# Designing a nanobody against a HEPN domain-containing protein

Target, a HEPN domain-containing protein from the TACK group: MDLLKRRALSFLEAAKFSLQKGFYDLAAFNAEQAAQIYLKATLLELIGDYPRTYSLIHLLSELKRVDEKLVDGFIRENKRGLHNLEDAYLTSRYFYKSFDREDGEYLIDLAERVISLCEKLRHSMGKI

Starting nanobody, numbered sequentially along the chain: QVQLVESGGGSVQAGGSLRLSCAASGVTDGIVVMGWFRQAPGKQREFVAAIFFVDDFLYYADSVKGRFTITRDNAKNTMYLQMDSLKPEDTAVYYCNAYWADDSGKSYDYWGQGTQVTVSS

This is the structural model for those sequences.
């Protein structure tokens, strides 16, 4: 749990380094890894397990058990961005899909928003 | 907090090889990325290669891909750059870099003093 969150945050820092250096494909890939691993860490902590998938929307949907309204709202507001973030996992290191600076900035911000959602859910569970 | 010491620079003929070393010391457990940058006279410092510690991913500038190999040893405190098939355009001061981040997300770049690589025609 603590190790998975630290690994996710290390990917987020790797994404920020990549953005700073103009490696926008790596920024996108590392941002996706940060979000995916943080979601899995959160599911493990709050639910006790996580599905073996790389689908961010699937991982997020499992968190509806904690707060359906908050998670549904997040998915609805960010659905296109979440699909773009998922695509970065499959295409950025291994397929010649190009990302630009604005893509890298947006995807890092989205990964941070995923992490922030996870923290809200963790906080609400600690209040119970 | 982190000190970086490069070694292994020198002069070589075109087509030759050199191996650079970078020893890291101090509080090294926060290092996220280590890499090599270079600066030729009258030019801006440019990226050469990096190794990402989270997954050991290796990334190279297009100009050195296939000729240079970045590695780190099992102790993970020393990084190497094997430079093969050297060209005169590789002539530069080579700098070791470590990107460091703390638990709060605050980040720092650490740099070595640089080591000269000269490639003669």

All structures were computed rather than measured, as was every judgment of whether a replacement strengthened, weakened or preserved binding.

## G30->D

Carrying G30->D in CDR1, the binder was predicted to attach more firmly than the starting design. Glycine had made no steady contact with the target, whereas aspartate grazed the target's R6. A negative charge near an arginine may have helped, although the contact was too faint to settle the reason. This candidate became the best design so far, and D30 was carried forward.

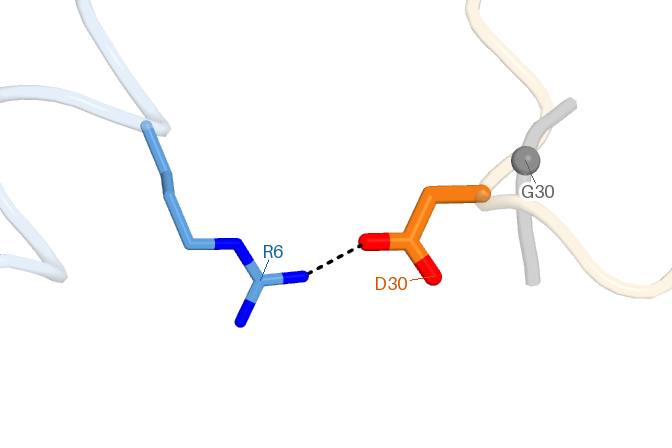
The binder's G30->D beside the target's R6, with the old side chain in gray, the new one in orange and target residues in blue. Each close-up shows one of several predicted models, with close polar atoms joined by dashes; only those that persist from model to model count as bonds in the text.

## N97->W

For N97->W in CDR3, the predicted result was a large loss of binding relative to the best design so far. Asparagine had only brushed the target's F17 and K21, and with tryptophan the complex could not be modelled reliably. Light contact need not mean spare room: the bulky indole may have crowded the target or the binder's own side chains. N97 was kept.

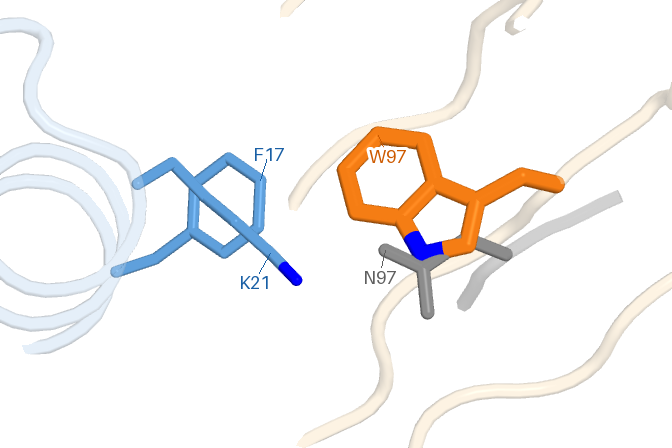
The binder's N97->W with the target's F17 and K21.

## V54->S and Y99->N

Together, V54->S in CDR2 and Y99->N in CDR3 sharply reduced predicted affinity. The binder's V54 had rested against the target's R7, S10 and F11, with a backbone hydrogen bond to R7, while its Y99 lay on the target's E13 and F17. No dependable binding mode emerged. Both replacements removed nonpolar surface from along one target helix, so either could have been responsible, and neither was kept.

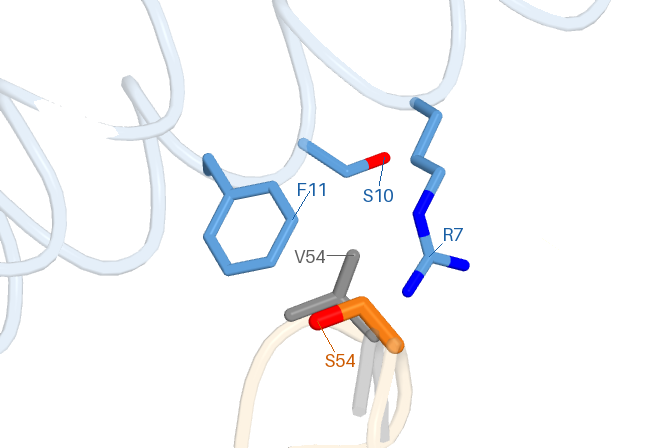
The binder's V54->S, laid onto the earlier design's pose, with the target's R7, S10 and F11.

## F52->D

What F52->D in CDR2 did to predicted binding was to reduce it greatly. Phenylalanine had nestled among the target's A14, F17 and L26, a hydrophobic patch well suited to an aromatic ring. The candidate had no convincing placement on the target. Aspartate probably fitted this patch poorly, since it covered less surface and would have to shed water from its charge. F52 stayed.

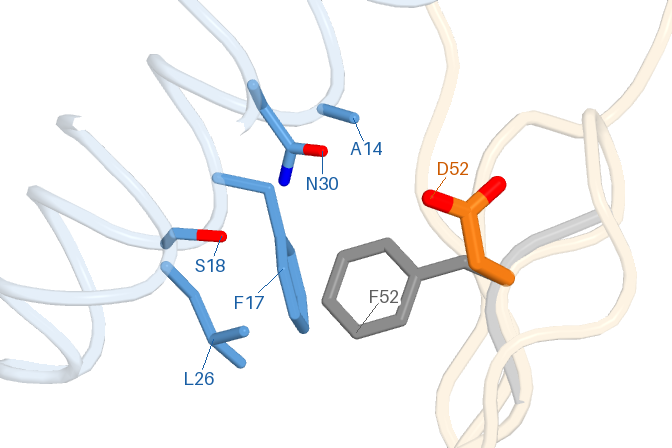
The binder's F52->D, laid onto the earlier design's pose, with the target's A14, F17, S18, L26 and N30.

## F52->W

With F52->W, the binder was expected to be much looser than the best design so far. Tryptophan preserved the aromatic character that F52 had presented to the target's A14, F17 and L26, yet its complex was also left uncertain. Taken with the aspartate result, this suggested a site selective for size and shape as well as hydrophobicity. Phenylalanine was retained.

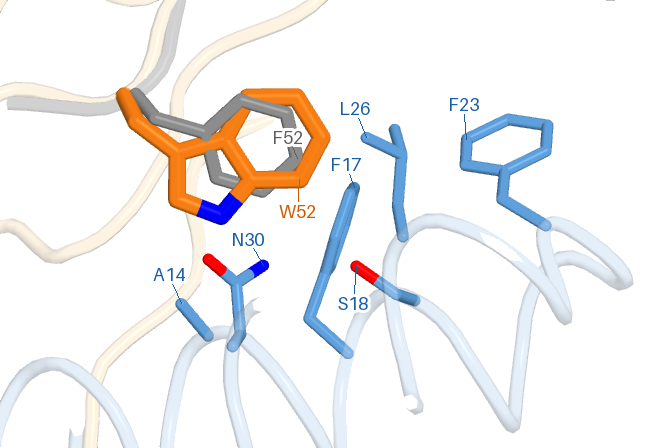
The binder's F52->W, laid onto the earlier design's pose, with the target's A14, F17, S18, F23, L26 and N30.

## F57->P

Carrying F57->P in CDR2, the binder was predicted to hold the target far less firmly. The phenyl ring had leaned on the target's L26, and without it no trustworthy arrangement was found. Proline offers less hydrophobic reach and also restricts the backbone, so lost packing and a distorted loop were both plausible causes. The replacement was dropped.

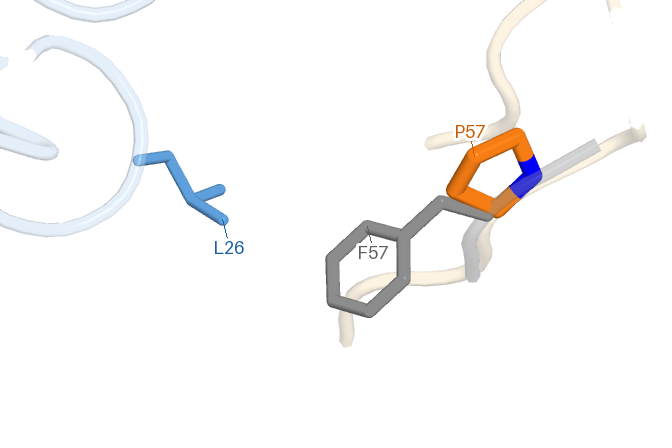
The binder's F57->P, laid onto the earlier design's pose, with the target's L26.

## V54->S and Y99->E

Pairing V54->S with Y99->E gave a large loss in computed binding, and the binder's position became uncertain. Serine again offered less surface than valine to the target's R7, S10 and F11. Glutamate replaced the ring that had covered the target's E13 and F17, potentially bringing like charges together. That repulsion was only one possible cause, since the asparagine version had also fared badly. Both replacements were discarded.

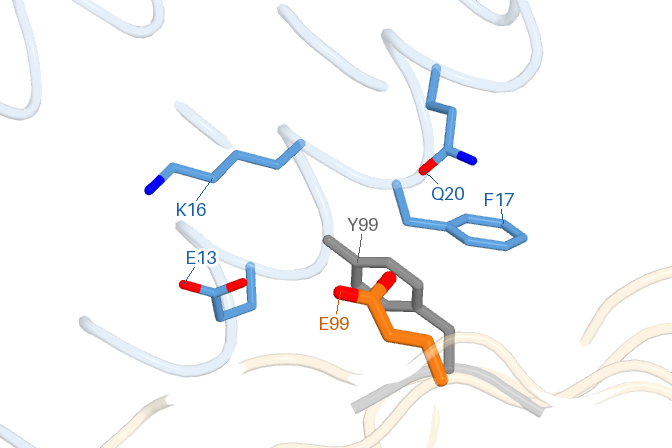
The binder's Y99->E, laid onto the earlier design's pose, with the target's E13, K16, F17 and Q20.

## D30->G and F57->N

The combination of D30->G and F57->N was strongly affinity-reducing in the prediction. It removed the aspartate that had grazed the target's R6 and the ring that had met the target's L26, leaving no reliable complex. Because the starting design had formed an interface with G30, suspicion fell mainly on polar asparagine as a poor partner for leucine, though the reversion may have added to the loss. D30 and F57 remained.

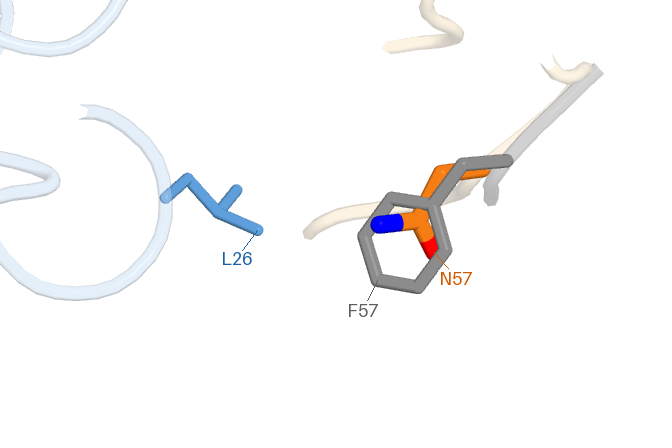
The binder's F57->N with the target's L26.

## V54->Q and Y99->T

Introducing V54->Q with Y99->T cut predicted binding substantially, and no clear docking arrangement resulted. Glutamine is longer and more polar than the valine that had fitted against the target's R7, S10 and F11. Threonine is much shorter than the tyrosine that had spanned the target's E13 and F17. Either mismatch could have mattered, and the best design so far was unchanged.

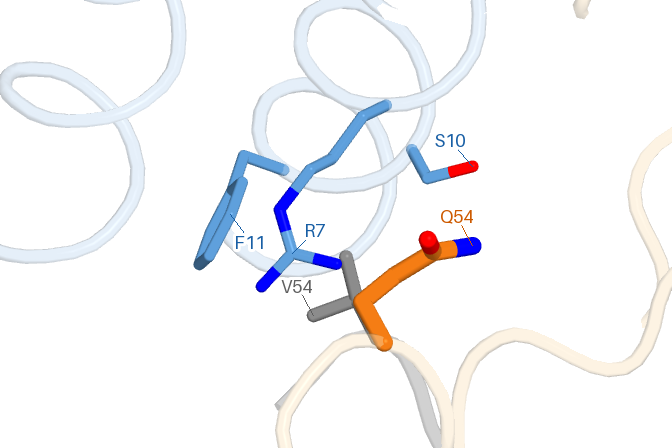
The binder's V54->Q, laid onto the earlier design's pose, with the target's R7, S10 and F11.

## D55->V

The D55->V candidate, altered in CDR2, was expected to be far looser than the best design so far. Aspartate had touched the target's F11, so valine might have seemed a natural partner, but the complex could not be placed with confidence. The F11 contact did not explain this. In the starting model, D55 had also formed a salt bridge with the target's R93, hinting that its charge mattered, although that bridge was not evident in the best design so far. D55 was kept.

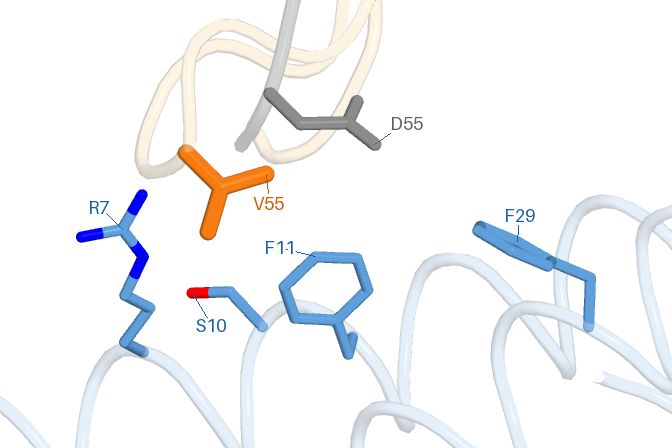
The binder's D55->V with the target's R7, S10, F11 and F29.

## Y59->F

Carrying Y59->F in CDR2, the binder was predicted to attach much less firmly. Tyrosine had lain against the target's F23, in a loop, and L26, in a helix. Phenylalanine lacks only the hydroxyl, yet no dependable complex was obtained. That hydroxyl had shown no hydrogen bond to the target, so the contacts left the loss unexplained. The replacement was not adopted.

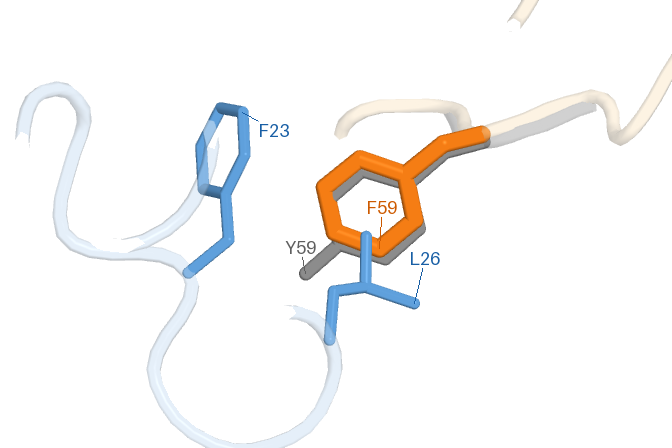
The binder's Y59->F, laid onto the earlier design's pose, with the target's F23 and L26.

## F57->Y and Y59->K

For F57->Y with Y59->K, the computed result was a steep loss of binding. Both original rings had contacted the target's L26, and Y59 had also reached the target's F23. The candidate brought a hydroxyl and a positive charge to this nonpolar surface, and its binding mode was unresolved. The added polarity may have been costly, but the two effects could not be separated. Neither replacement was carried forward.

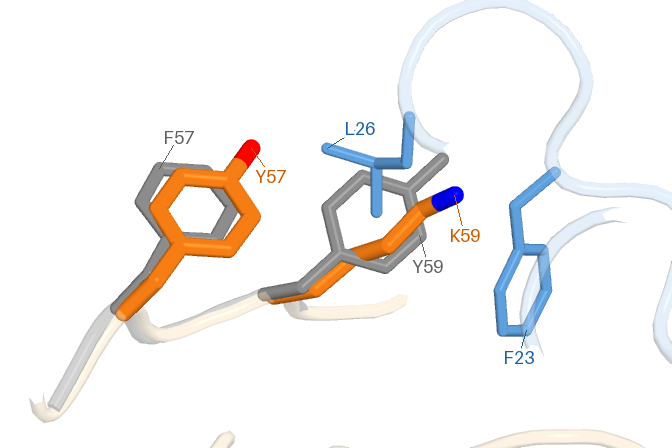
The binder's F57->Y and Y59->K, laid onto the earlier design's pose, with the target's F23 and L26.

## V54->A and A101->V

Combining V54->A with A101->V in CDR3 lowered predicted affinity severely and gave no credible placement. One replacement shrank the side chain facing the target's R7, S10 and F11, while the other enlarged the one against the target's E13. A gap at the first site or crowding at the second could each have accounted for the result. V54 and A101 stayed.

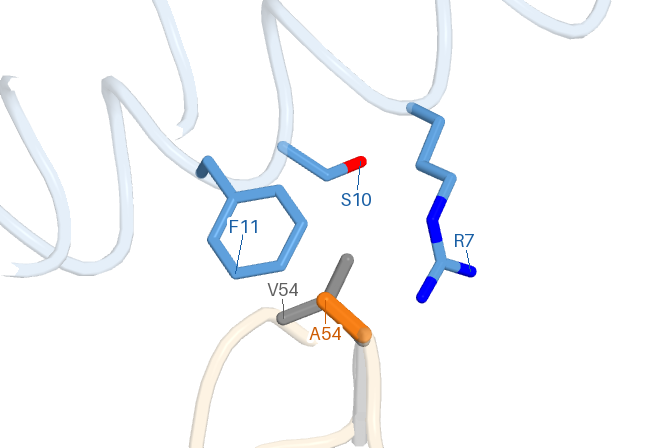
The binder's V54->A, laid onto the earlier design's pose, with the target's R7, S10 and F11.

## Y59->E and D109->E

What Y59->E and D109->E did to modelled binding was to weaken it greatly. The binder's D109, in CDR3, had made a hydrogen bond to the target's Q20 and a salt bridge with its K21. Glutamate kept the charge but lengthened the side chain, possibly spoiling that geometry, while the other glutamate put a charge near the target's F23 and L26. With no reliable structure, the cause remained open, and both were set aside.

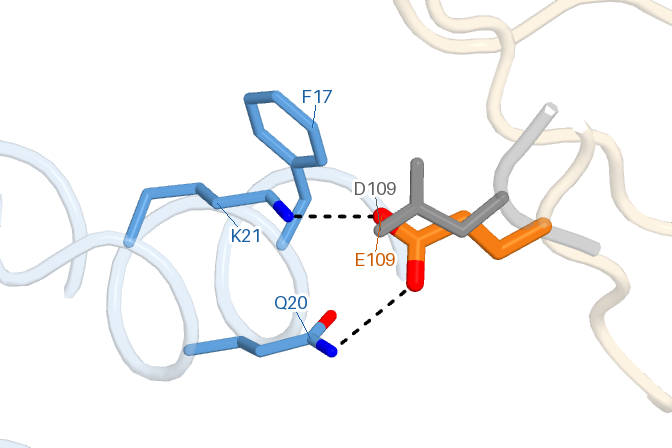
The binder's D109->E with the target's F17, Q20 and K21.

## F52->L and D55->P

With F52->L and D55->P, the binder was likely much looser by prediction, and its orientation was uncertain. Leucine kept a hydrophobic group for the target's A14, F17 and L26, but lacked the flat ring. Proline removed the charge beside the target's F11 and constrained CDR2. Both positions had already been sensitive to single replacements, so neither could be singled out, and both original residues were retained.

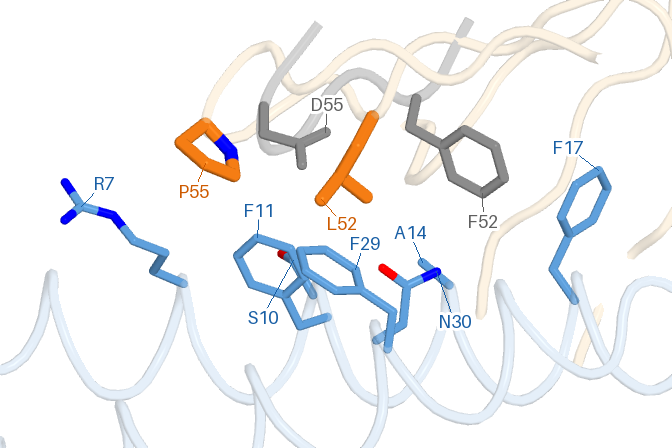
The binder's F52->L and D55->P with the target's R7, S10, F11, A14, F17, F29 and N30.

## Y59->F and A101->M

Carrying Y59->F and A101->M, the binder was predicted to attach far less firmly. Here a complex could be modelled, and the binder's F59 met the target's F23 and L26 just as tyrosine had. Methionine extended alanine's contact with the target's E13 to include L9 and S10. The binder's Y99 and S107 gained hydrogen bonds to E13, while its D109 lost the one to the target's Q20.

Additional contacts therefore did not guarantee a better prediction. Since Y59->F had fared badly alone, the loss could not be pinned on methionine. The candidate was rejected.

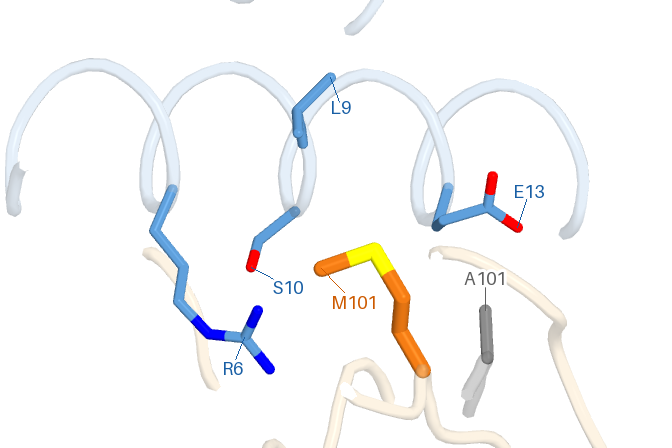
The binder's A101->M with the target's R6, L9, S10 and E13.

## Y99->V

For Y99->V, predicted binding fell far below that of the best design so far, and no well-supported complex emerged. Valine is hydrophobic, but it probably could not span the target's E13 and F17 as tyrosine had. This replacement isolated position 99 and suggested a need for a broad side chain, consistent with the earlier pairs containing asparagine, glutamate or threonine there. It was not kept.

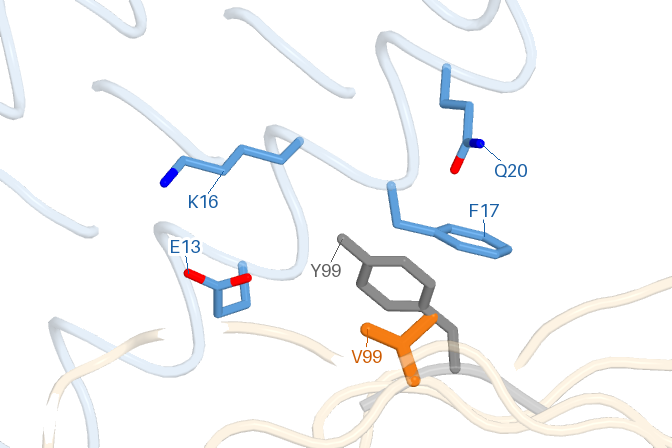
The binder's Y99->V, laid onto the earlier design's pose, with the target's E13, K16, F17 and Q20.

## Y59->N and Y99->W

Together, Y59->N and Y99->W enhanced predicted affinity over the best design so far. Asparagine kept contact with the target's L26 but gave up F23. Tryptophan retained the target's E13 and F17 and also reached K16, Q20 and K21, while the binder's S107 gained a hydrogen bond to E13.

A broad indole can lie against both an aromatic ring and the methylene groups of long polar side chains, which plausibly suited this helix face. Neither replacement was tried alone, however, so the gain belonged to the pair. Both were carried forward.

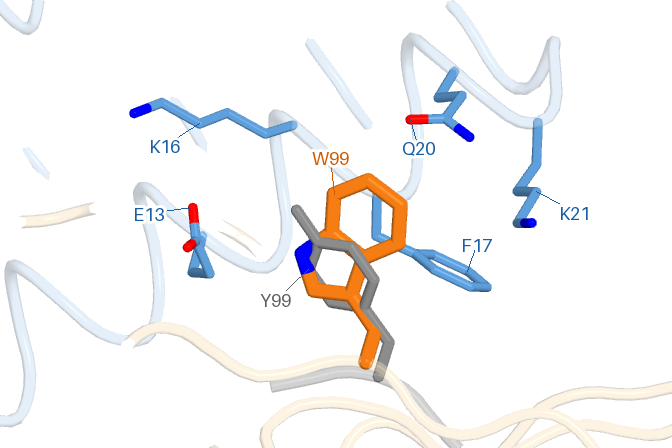
The binder's Y99->W with the target's E13, K16, F17, Q20 and K21.

## The resulting design

The best design overall carried G30->D, Y59->N and Y99->W. It was predicted to bind far better than the starting nanobody, and its interface was modelled with confidence.

Final sequence: QVQLVESGGGSVQAGGSLRLSCAASGVTDDIVVMGWFRQAPGKQREFVAAIFFVDDFLNYADSVKGRFTITRDNAKNTMYLQMDSLKPEDTAVYYCNAWWADDSGKSYDYWGQGTQVTVSS

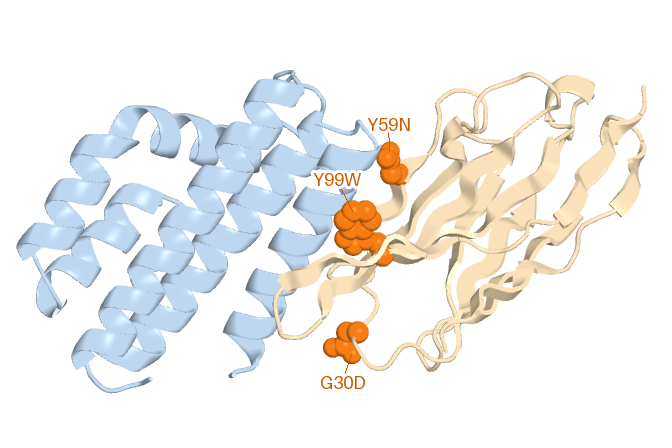
The whole final complex, with the target in pale blue, the binder in pale orange and side chains differing from the start as orange spheres.

## What the predictions favored against this target

The predictions favored close nonpolar packing on a mostly helical surface. The binder's F52 suited the target's A14, F17 and L26, where both aspartate and tryptophan fared badly. A compact V54 fitted against the target's R7, S10 and F11, although it was never replaced alone, and the ring of F57 covered the target's L26 and R93. Position 99 appeared to need a large aromatic side chain over the target's F17, with tryptophan in the best design. The binder's V32 and V33, and its framework residues F37 and F47, added packing but were never varied.

Polar contacts complemented this packing. The binder's D55 paired with the target's R93, its D109 with Q20 and K21, and its S107 with E13. Aspartate was also favored over glycine at binder position 30, near the target's R6. Position 59 followed no simple rule, accepting asparagine alongside W99 but not phenylalanine alone.

The predictions argued against resizing F52, shrinking the side chain at 99, putting tryptophan at 97, or introducing valine at 55 or proline at 57. More tentatively, because the evidence came from paired replacements, they favored keeping A101 small, V54 nonpolar and D109 at its original length.